# Nanobody replacements against an ArsR-type helix-turn-helix protein

The starting design is a nanobody set against an HTH arsR-type domain-containing protein from the TACK group. Nothing here has been assayed: the structures and all effects on binding are a model's predictions.

Target: MDEARRMLKVYRAIDNDHRLNILAVLSNEPGISFNDLAKRIGINRGLLAYHLGVLKRVRLVRCEYERRSKKFTRYWLTEEGMEIVRKFKLNENDEATSIKV

Starting nanobody: QVQLVESGGGSVQAGGSLRLSCAASGSIDKFYAMGWFRQAPGKEREGVAALVTVNGRTYYADSVKGRFTVSLDNAKNTVYLQMNSLKPEDTALYYCAAIKNPKRPGEFFSGIDYWGQGTQVTVSA

Folding the sequences together gives this model.
Amino acid sequence: MDEARRMLKVYRAIDNDHRLNILAVLSNEPGISFNDLAKRIGINRGLLAYHLGVLKRVRLVRCEYERRSKKFTRYWLTEEGMEIVRKFKLNENDEATSIKV
Amino acid sequence: QVQLVESGGGSVQAGGSLRLSCAASGSIDKFYAMGWFRQAPGKEREGVAALVTVNGRTYYADSVKGRFTVSLDNAKNTVYLQMNSLKPEDTALYYCAAIKNPKRPGEFFSGIDYWGQGTQVTVSA
């Protein structure tokens, strides 16, 4: 019951082109900064913050500050986020076959 | 606690082929990347190949590009290294490695969380 409700929330959270693209970028560039992610996605920082909030609420994305002197927020997929990327092949392409090219 | 067990090493003449296997004791879906390292006598351990499990992207050391292929079998929780056109300089102890959480973009060879025991590959002239 709770697992089914959770999965419905997860599926709603990924039903958005920007959020799907965020997950794909994080699969290729774990630990990317907020500003670099906004550039990669091509959206303003306010809209990115909104979408990251949605993904964090369903635990597909996590963030950390770099220790000591940095205030950057950096972003990673969680284990659940990695499962979603694999399941929906959100950056699956010829990467597994393109290793020879 | 995850254990990585390599197999498939052995002796082969130059120009030959070998296939290494790395079986994980648990699901590899929890790793960001898995890869292969090697250490020749008197040399430092070096990265050979890596596979990012979430998207299938692969990376190779320049010295092995075009000759080695890393691949994944999710059903068996196993990563393979197909080594073709082997050279004497490929002689080394080969280690499987896994990463749960890379520390920086593109640095999947740093911060290895799990190591295998190694399997010997010997390539004679």
């Amino acid at each position: 019951m709770d697992e089914a409700r959770r999965m419905l929330k997860v599926y709603r959270a990924i039903d958005n082109d920007h959020r799907l693209n965020i997950l794909a970028v994080l699969s290729n560039e774990p630990g990317i900064s907020f500003n670099d992610l906004a550039k990669r996605i091509g959206i303003n920082r306010g809209l990115l913050a909104y979408h990251l909030g949605v993904l964090k609420r369903v635990r597909l994305v996590r963030c950390e500050y770099e220790r000591r002197s940095k205030k950057f927020t950096r972003y990673w997929l969680t284990e659940e986020g990695m499962e979603i990327v694999r399941k929906f092949k959100l950056n699956e392409n010829d990467e597994a076959t393109s290793i020879k090219v | 606690q995850v254990q990585l067990v390599e197999s498939g090493g052995g002796s082969v003449q130059a120009g030959g082929s070998l296939r290494l296997s790395c079986a994980a004791s648990g699901s590899i879906d929890k790793f960001y990347a898995m890869g292969w390292f090697r250490q020749a006598p008197g040399k430092e351990r070096e990265g050979v190949a890596a596979l990012v499990t979430v998207n299938g992207r692969t990376y190779y050391a320049d010295s092995v590009k075009g000759r080695f292929t890393v691949s994944l079998d999710n059903a068996k929780n196993t990563v393979y290294l197909q080594m073709n056109s082997l050279k004497p300089e490929d002689t080394a102890l080969y280690y499987c490695a896994a990463i749960k959480n890379p520390k920086r973009p593109g640095e999947f060879f740093s911060g290895i969380d799990y190591w295998g025991q190694g399997t010997q590959v010997t390539v004679s002239a």

Numbering runs sequentially along each chain, without an antibody scheme. Residues belong to the nanobody unless assigned to the target.

CDR1 and CDR2 lie against two target helices. D29 forms a salt bridge with target R86, and both D29 and T53 hydrogen-bond to it. K30 rests on target E79, while Y32 and V54 meet target S27 and M82. N55 hydrogen-bonds to target N28. In CDR3, N101 and P102 hydrogen-bond to target strand residues R62 and W76, respectively, and P102 and P105 lie on the target loop at P30 and G31.

Each mutant is built on and compared with the best design so far, called the parent.

## The CDR loops across the helices and strands

The first mutant, K to Q at position 103 and F to W at position 108, is about as likely to bind as the parent, by the model. Position 103 only grazes the target, and position 108 makes no stable contact. The pose shifts, N101 and P105 lose their contacts, and R104 nears the like-charged target R74. The parent stays.

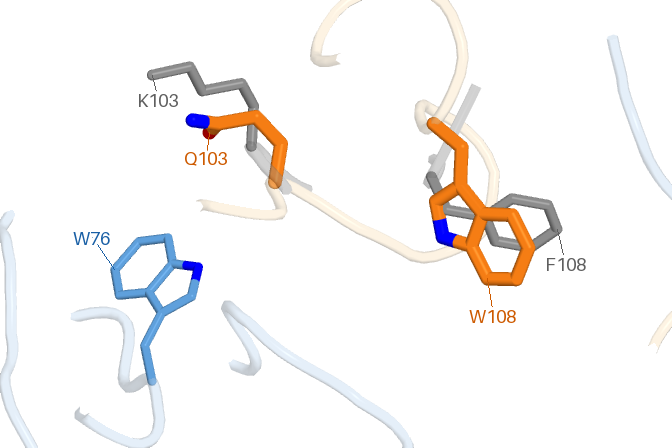
F to W at position 108 and K to Q at position 103 are shown with target W76, with old side chains gray, new ones orange and target residues blue. In every panel, a dashed line is a polar contact in that particular model; the text follows the consensus of the predictions, so the two can differ.

Replacing F with L at position 31, T with K at position 53 and N with H at position 55 lowers the predicted chance of binding. No reliable pose emerges. T53 and N55 supply hydrogen bonds in the parent, and lysine may sit poorly beside the positive target R86.

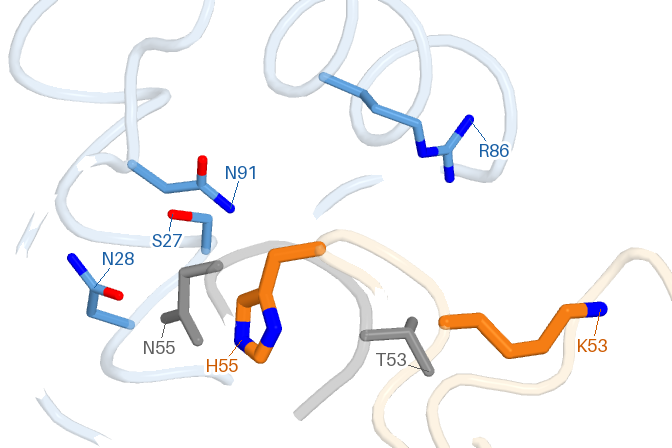
N to H at position 55 and T to K at position 53 appear with target S27, N28 and R86.

With Y to F at position 32, R to K at position 57 and N to I at position 101, the model finds binding less likely. It cannot place the mutant with confidence. Neither F32 nor I101 has the polar group to reproduce the side-chain hydrogen bonds to target S27 and R62, which may contribute.

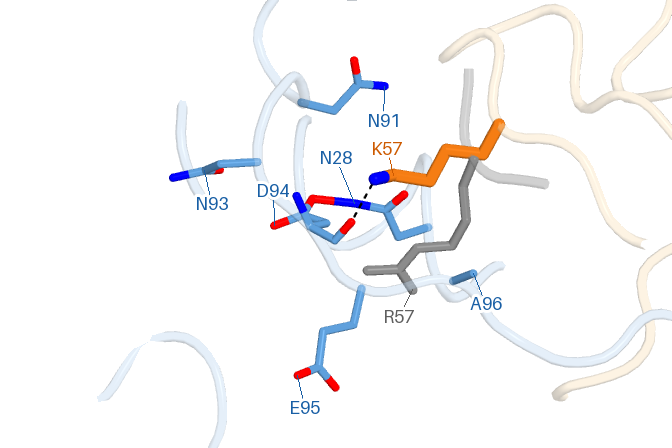
R to K at position 57 is drawn with target N28 and E95.

F to L at position 31, N to T at position 55 and P to L at position 105 together make binding less likely in the model. The pose is again uncertain. Threonine may be too short to replace N55 against target N28, but no single replacement can be blamed.

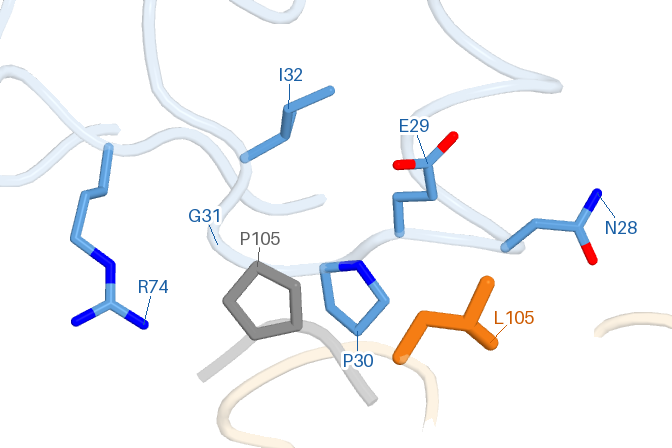
P to L at position 105 is shown with target residues E29 to I32.

A mutant with D to Q at position 29, V to S at position 52 and N to F at position 101 is more likely to bind, by the model. F101 exchanges a hydrogen bond for packing against target R62 and W76, whose flat groups plausibly suit an aromatic ring. Q29 gives up the salt bridge to target R86 but keeps the backbone bond and packing. S52 has no lasting contact. All three carry forward in the new parent.

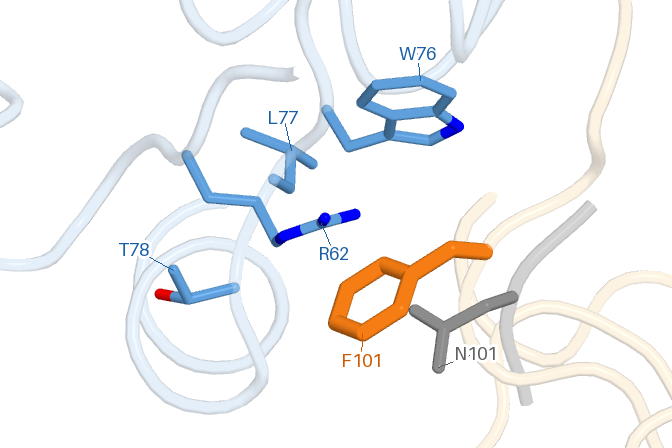
N to F at position 101 appears with target R62 and W76.

Y to F at position 32, N to H at position 55 and P to L at position 102 leave the nanobody far less likely to bind in the prediction. No dependable pose remains. In the parent, Y32 and N55 both bond to the target's S27 backbone and P102 lies on target P30, so several contacts are put at risk together.

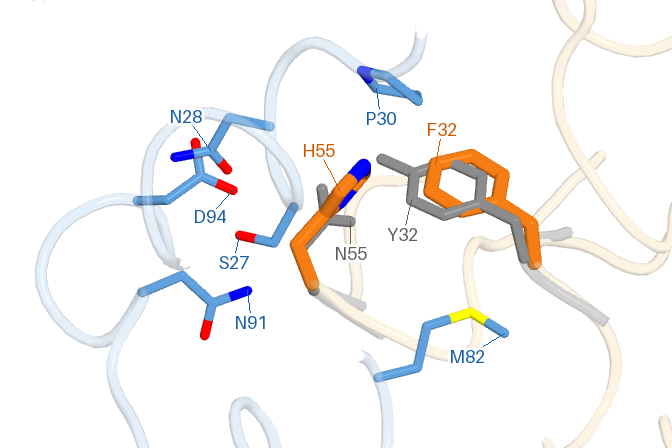
Y to F at position 32 and N to H at position 55 are drawn with target S27, N28, P30 and M82.

## CDR3 and the target's strands and loop

For Q to Y at position 29 with F to K at position 101, the model rates binding less likely. Y29 preserves the contacts with target R86. K101 gains a salt bridge to target E64 but brings its charge close to target R62, a possible repulsion. Y32 also loses its hydrogen bond, and new contacts elsewhere evidently fail to compensate.

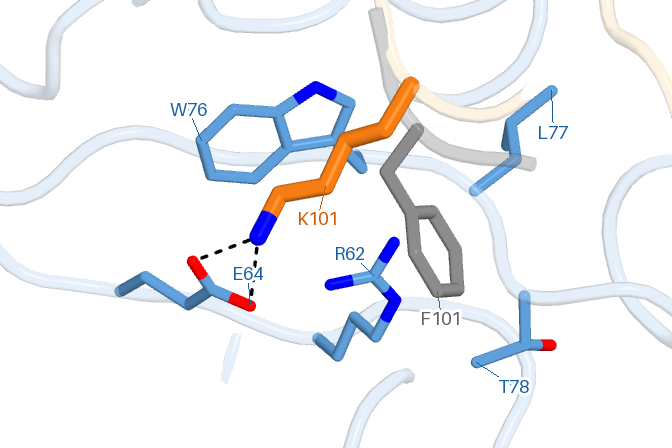
F to K at position 101 is shown with target R62, E64 and W76.

Combining K to H at position 100, P to I at position 102 and P to V at position 105 reduces the modelled likelihood of binding. I102 and V105 retain the prolines' contacts. However, H100 loses the salt bridge that K100 makes to target E79 in this parent, and F101 leaves target W76. Either loss could matter.

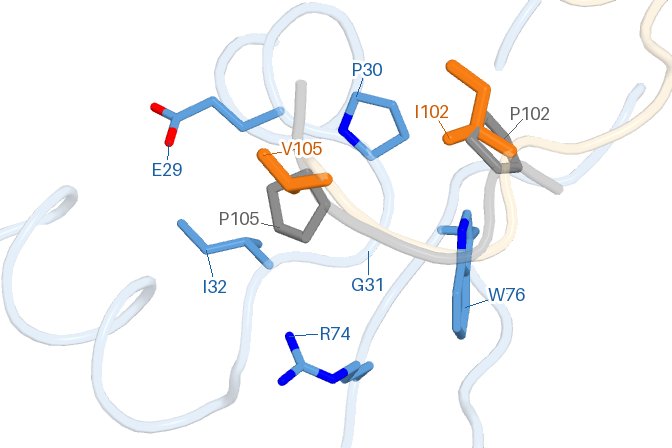
P to V at position 105 and P to I at position 102 appear with target P30, G31 and W76.

K to Q at position 103, E to D at position 107 and I to V at position 112 give a mutant predicted to be more likely to bind. Q103 keeps a backbone bond to target R74 and adds a side-chain bond, and a neutral amide may suit that arginine better than lysine does. Positions 107 and 112 have no stable contacts. The pose shifts, bringing P105 onto target I32. Q103 also occurs in the first mutant, without gain, so context may matter. This mutant becomes the parent.

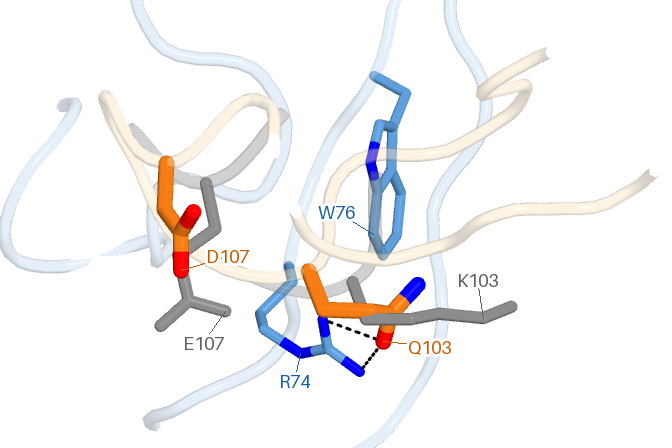
K to Q at position 103 and E to D at position 107 are drawn with target R74 and W76.

With P to L at position 105 and F to V at position 108, binding becomes more likely, by the model. L105 lies against target E29 and I32, where proline met G31 and I32, while V108 gives up the contact F108 had acquired with target P30. Leucine's reach along the loop may help, although it also appears in an earlier, poorer combination. Both replacements enter the parent.

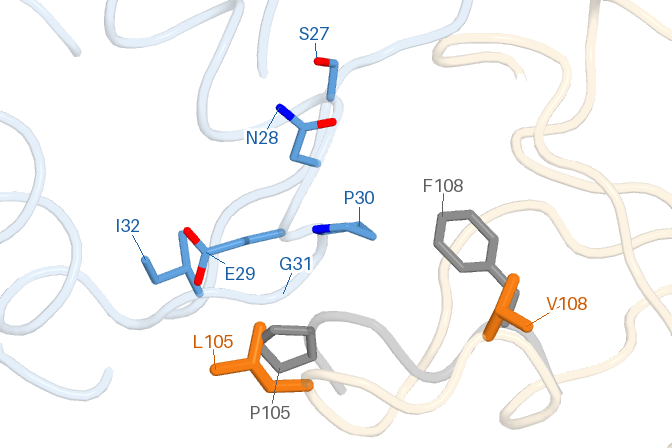
P to L at position 105 and F to V at position 108 are shown with target residues S27 to I32.

## CDR1, CDR2 and the helical face

The mutant carrying Y to F at position 32, R to K at position 57 and P to A at position 102 is far less likely to bind, by the model. F32 still rests on target P30 and M82 but, lacking the hydroxyl, loses target S27. K57 and A102 keep their predecessors' contacts. T53 and N55 each lose a hydrogen bond and L105 leaves target I32, suggesting a wider loosening.

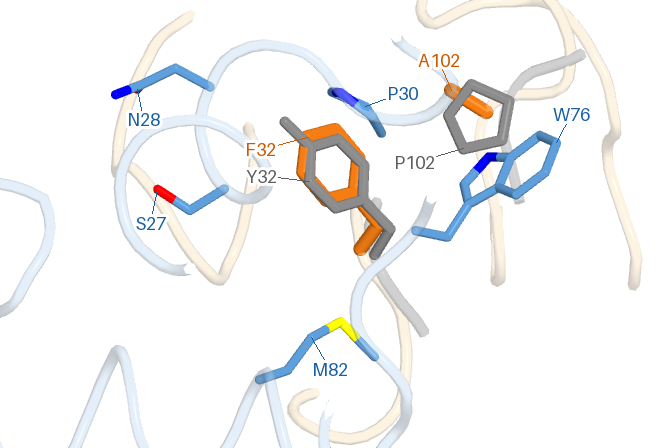
Y to F at position 32 and P to A at position 102 appear with target S27, P30, W76 and M82.

Q to P at position 29, F to Y at position 31 and R to Y at position 57 sharply lower the predicted chance of binding. The model settles on no clear pose. F31 and R57 only brush the target in the parent, whereas proline could distort the backbone that bonds to target R86.

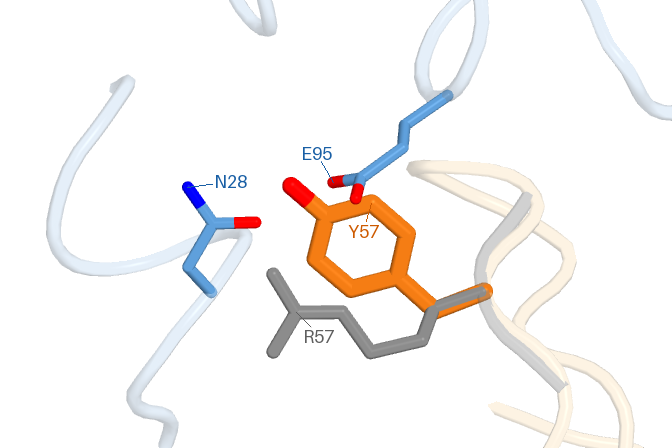
R to Y at position 57 is drawn with target N28 and E95, with the mutant laid onto the parent's pose.

After L to V at position 51 and R to Q at position 57, the model judges binding much less likely. Position 51 has no stable contact either way, position 57 loses a glancing one with target N28, and Y32 no longer packs against target S27. These small changes do not explain so large a drop.

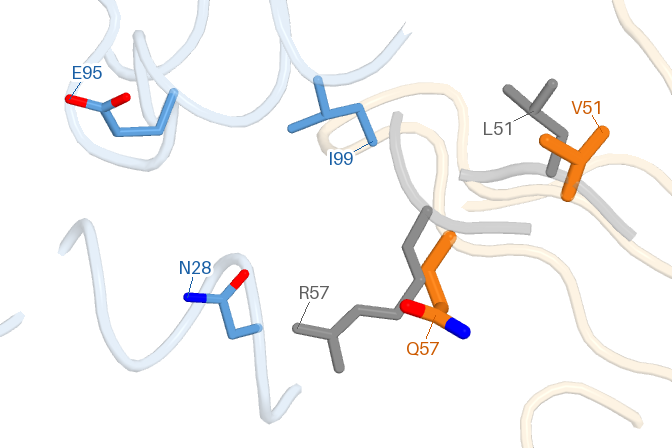
R to Q at position 57 and L to V at position 51 are shown with target N28, E95 and I99.

## The CDR3 tip and the helix contacts

F to K at position 101, Q to V at position 103 and L to P at position 105 make predicted binding far less likely. K101 packs against target R62 and W76 and pairs with target E64, and V103 keeps the backbone bond to target R74. The pose shifts, however, and P105 merely skims the loop. Losing leucine's packing is one plausible cause.

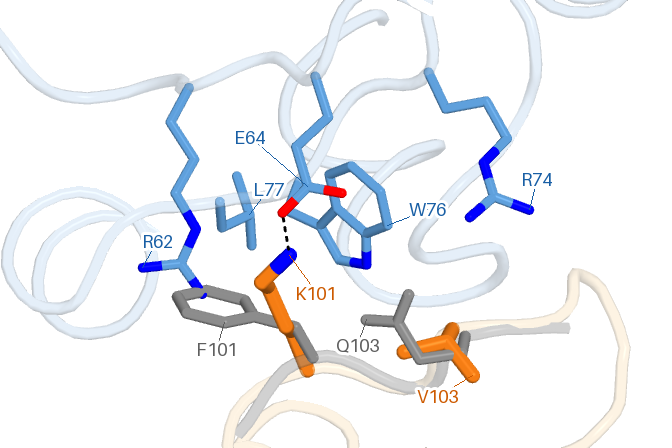
F to K at position 101 and Q to V at position 103 appear with target R62, E64, R74 and W76.

With L to M at position 51, P to R at position 102 and L to V at position 105, the modelled likelihood of binding falls steeply. No reliable pose is found. Arginine may be too bulky for the site between target P30 and W76, and valine has less reach than leucine.

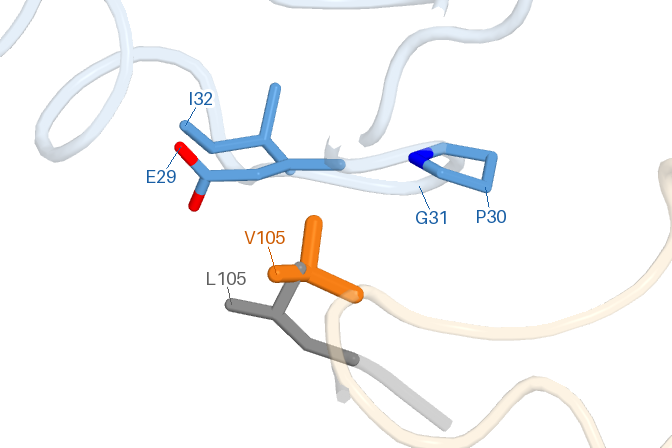
L to V at position 105 is drawn with target residues E29 to I32.

Q to D at position 29, T to V at position 53 and P to A at position 102 yield a mutant much less likely to bind, by the model. Its placement is uncertain. D29 and A102 each hold their contacts in other designs, while V53 lacks the hydroxyl that bonds to target R86 and may contribute to the drop.

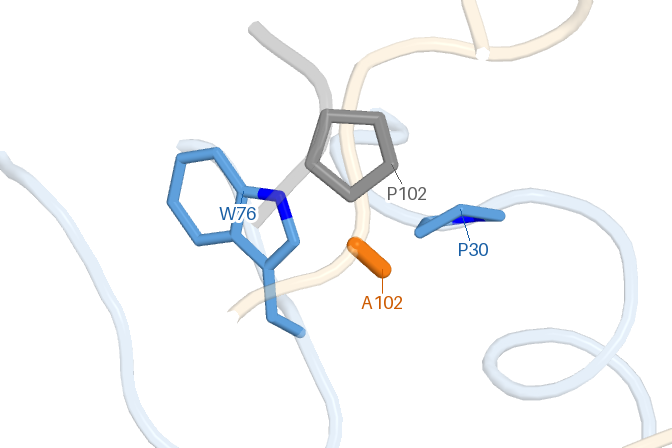
P to A at position 102 is shown with target P30 and W76, with the mutant laid onto the parent's pose.

For F to W at position 31, T to Q at position 53 and V to M at position 54, binding is predicted to be far less likely. The pose is unresolved. All three side chains grow, possibly crowding the helical face where V54 fits against target S27, M82 and V85.

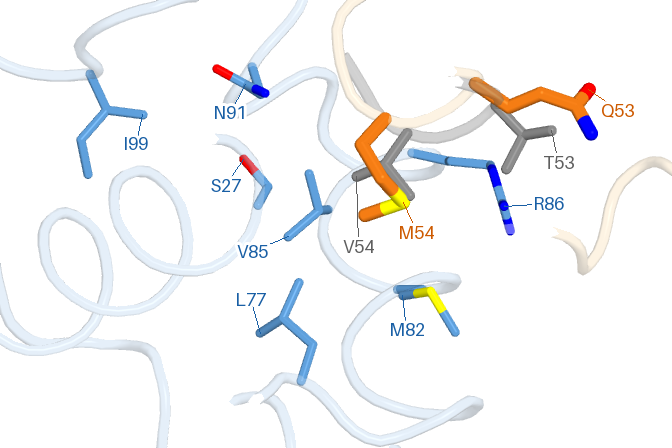
V to M at position 54 and T to Q at position 53 appear with target S27, M82, V85 and R86.

## The complete interface

The best design carries Q29, S52, F101, Q103, L105, D107, V108 and V112. By the model, it is far more likely to bind than the starting design, and its interface is predicted with moderate confidence.

Final nanobody: QVQLVESGGGSVQAGGSLRLSCAASGSIQKFYAMGWFRQAPGKEREGVAALSTVNGRTYYADSVKGRFTVSLDNAKNTVYLQMNSLKPEDTALYYCAAIKFPQRLGDVFSGVDYWGQGTQVTVSA

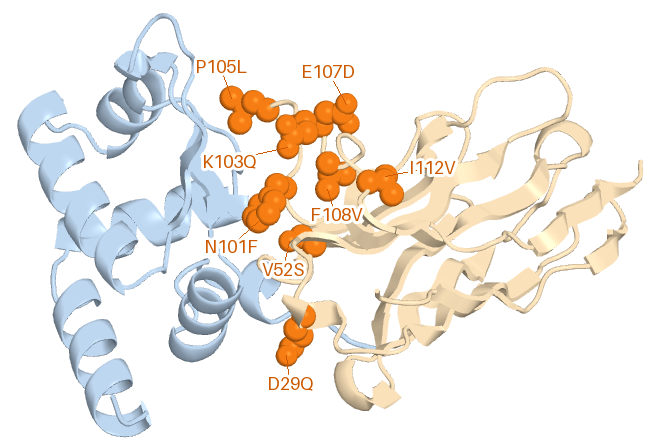
The final complex shows the target in pale blue and the nanobody in pale orange, with side chains that differ from the start as orange spheres.

Because every mutant combines replacements, preferences at single positions are inferences. On the helices, the predictions favor the hydrogen-bonding side chains Y32 and N55 at target S27 and N28, and a compact, nonpolar V54 against target M82 and V85. Target R86 is held by T53 and the backbone of position 29, with no salt bridge required, while K30 rests on target E79.

In CDR3, they favor aromatic F101 against target R62 and W76, P102 between target P30 and W76, a backbone bond from neutral Q103 to target R74, and hydrophobic L105 against target E29 and I32. They disfavor combinations that remove the hydroxyl at position 32 or 53, put lysine at position 53 or 101 beside target arginines, or replace N55, P102 or the lightly contacting F31 and R57.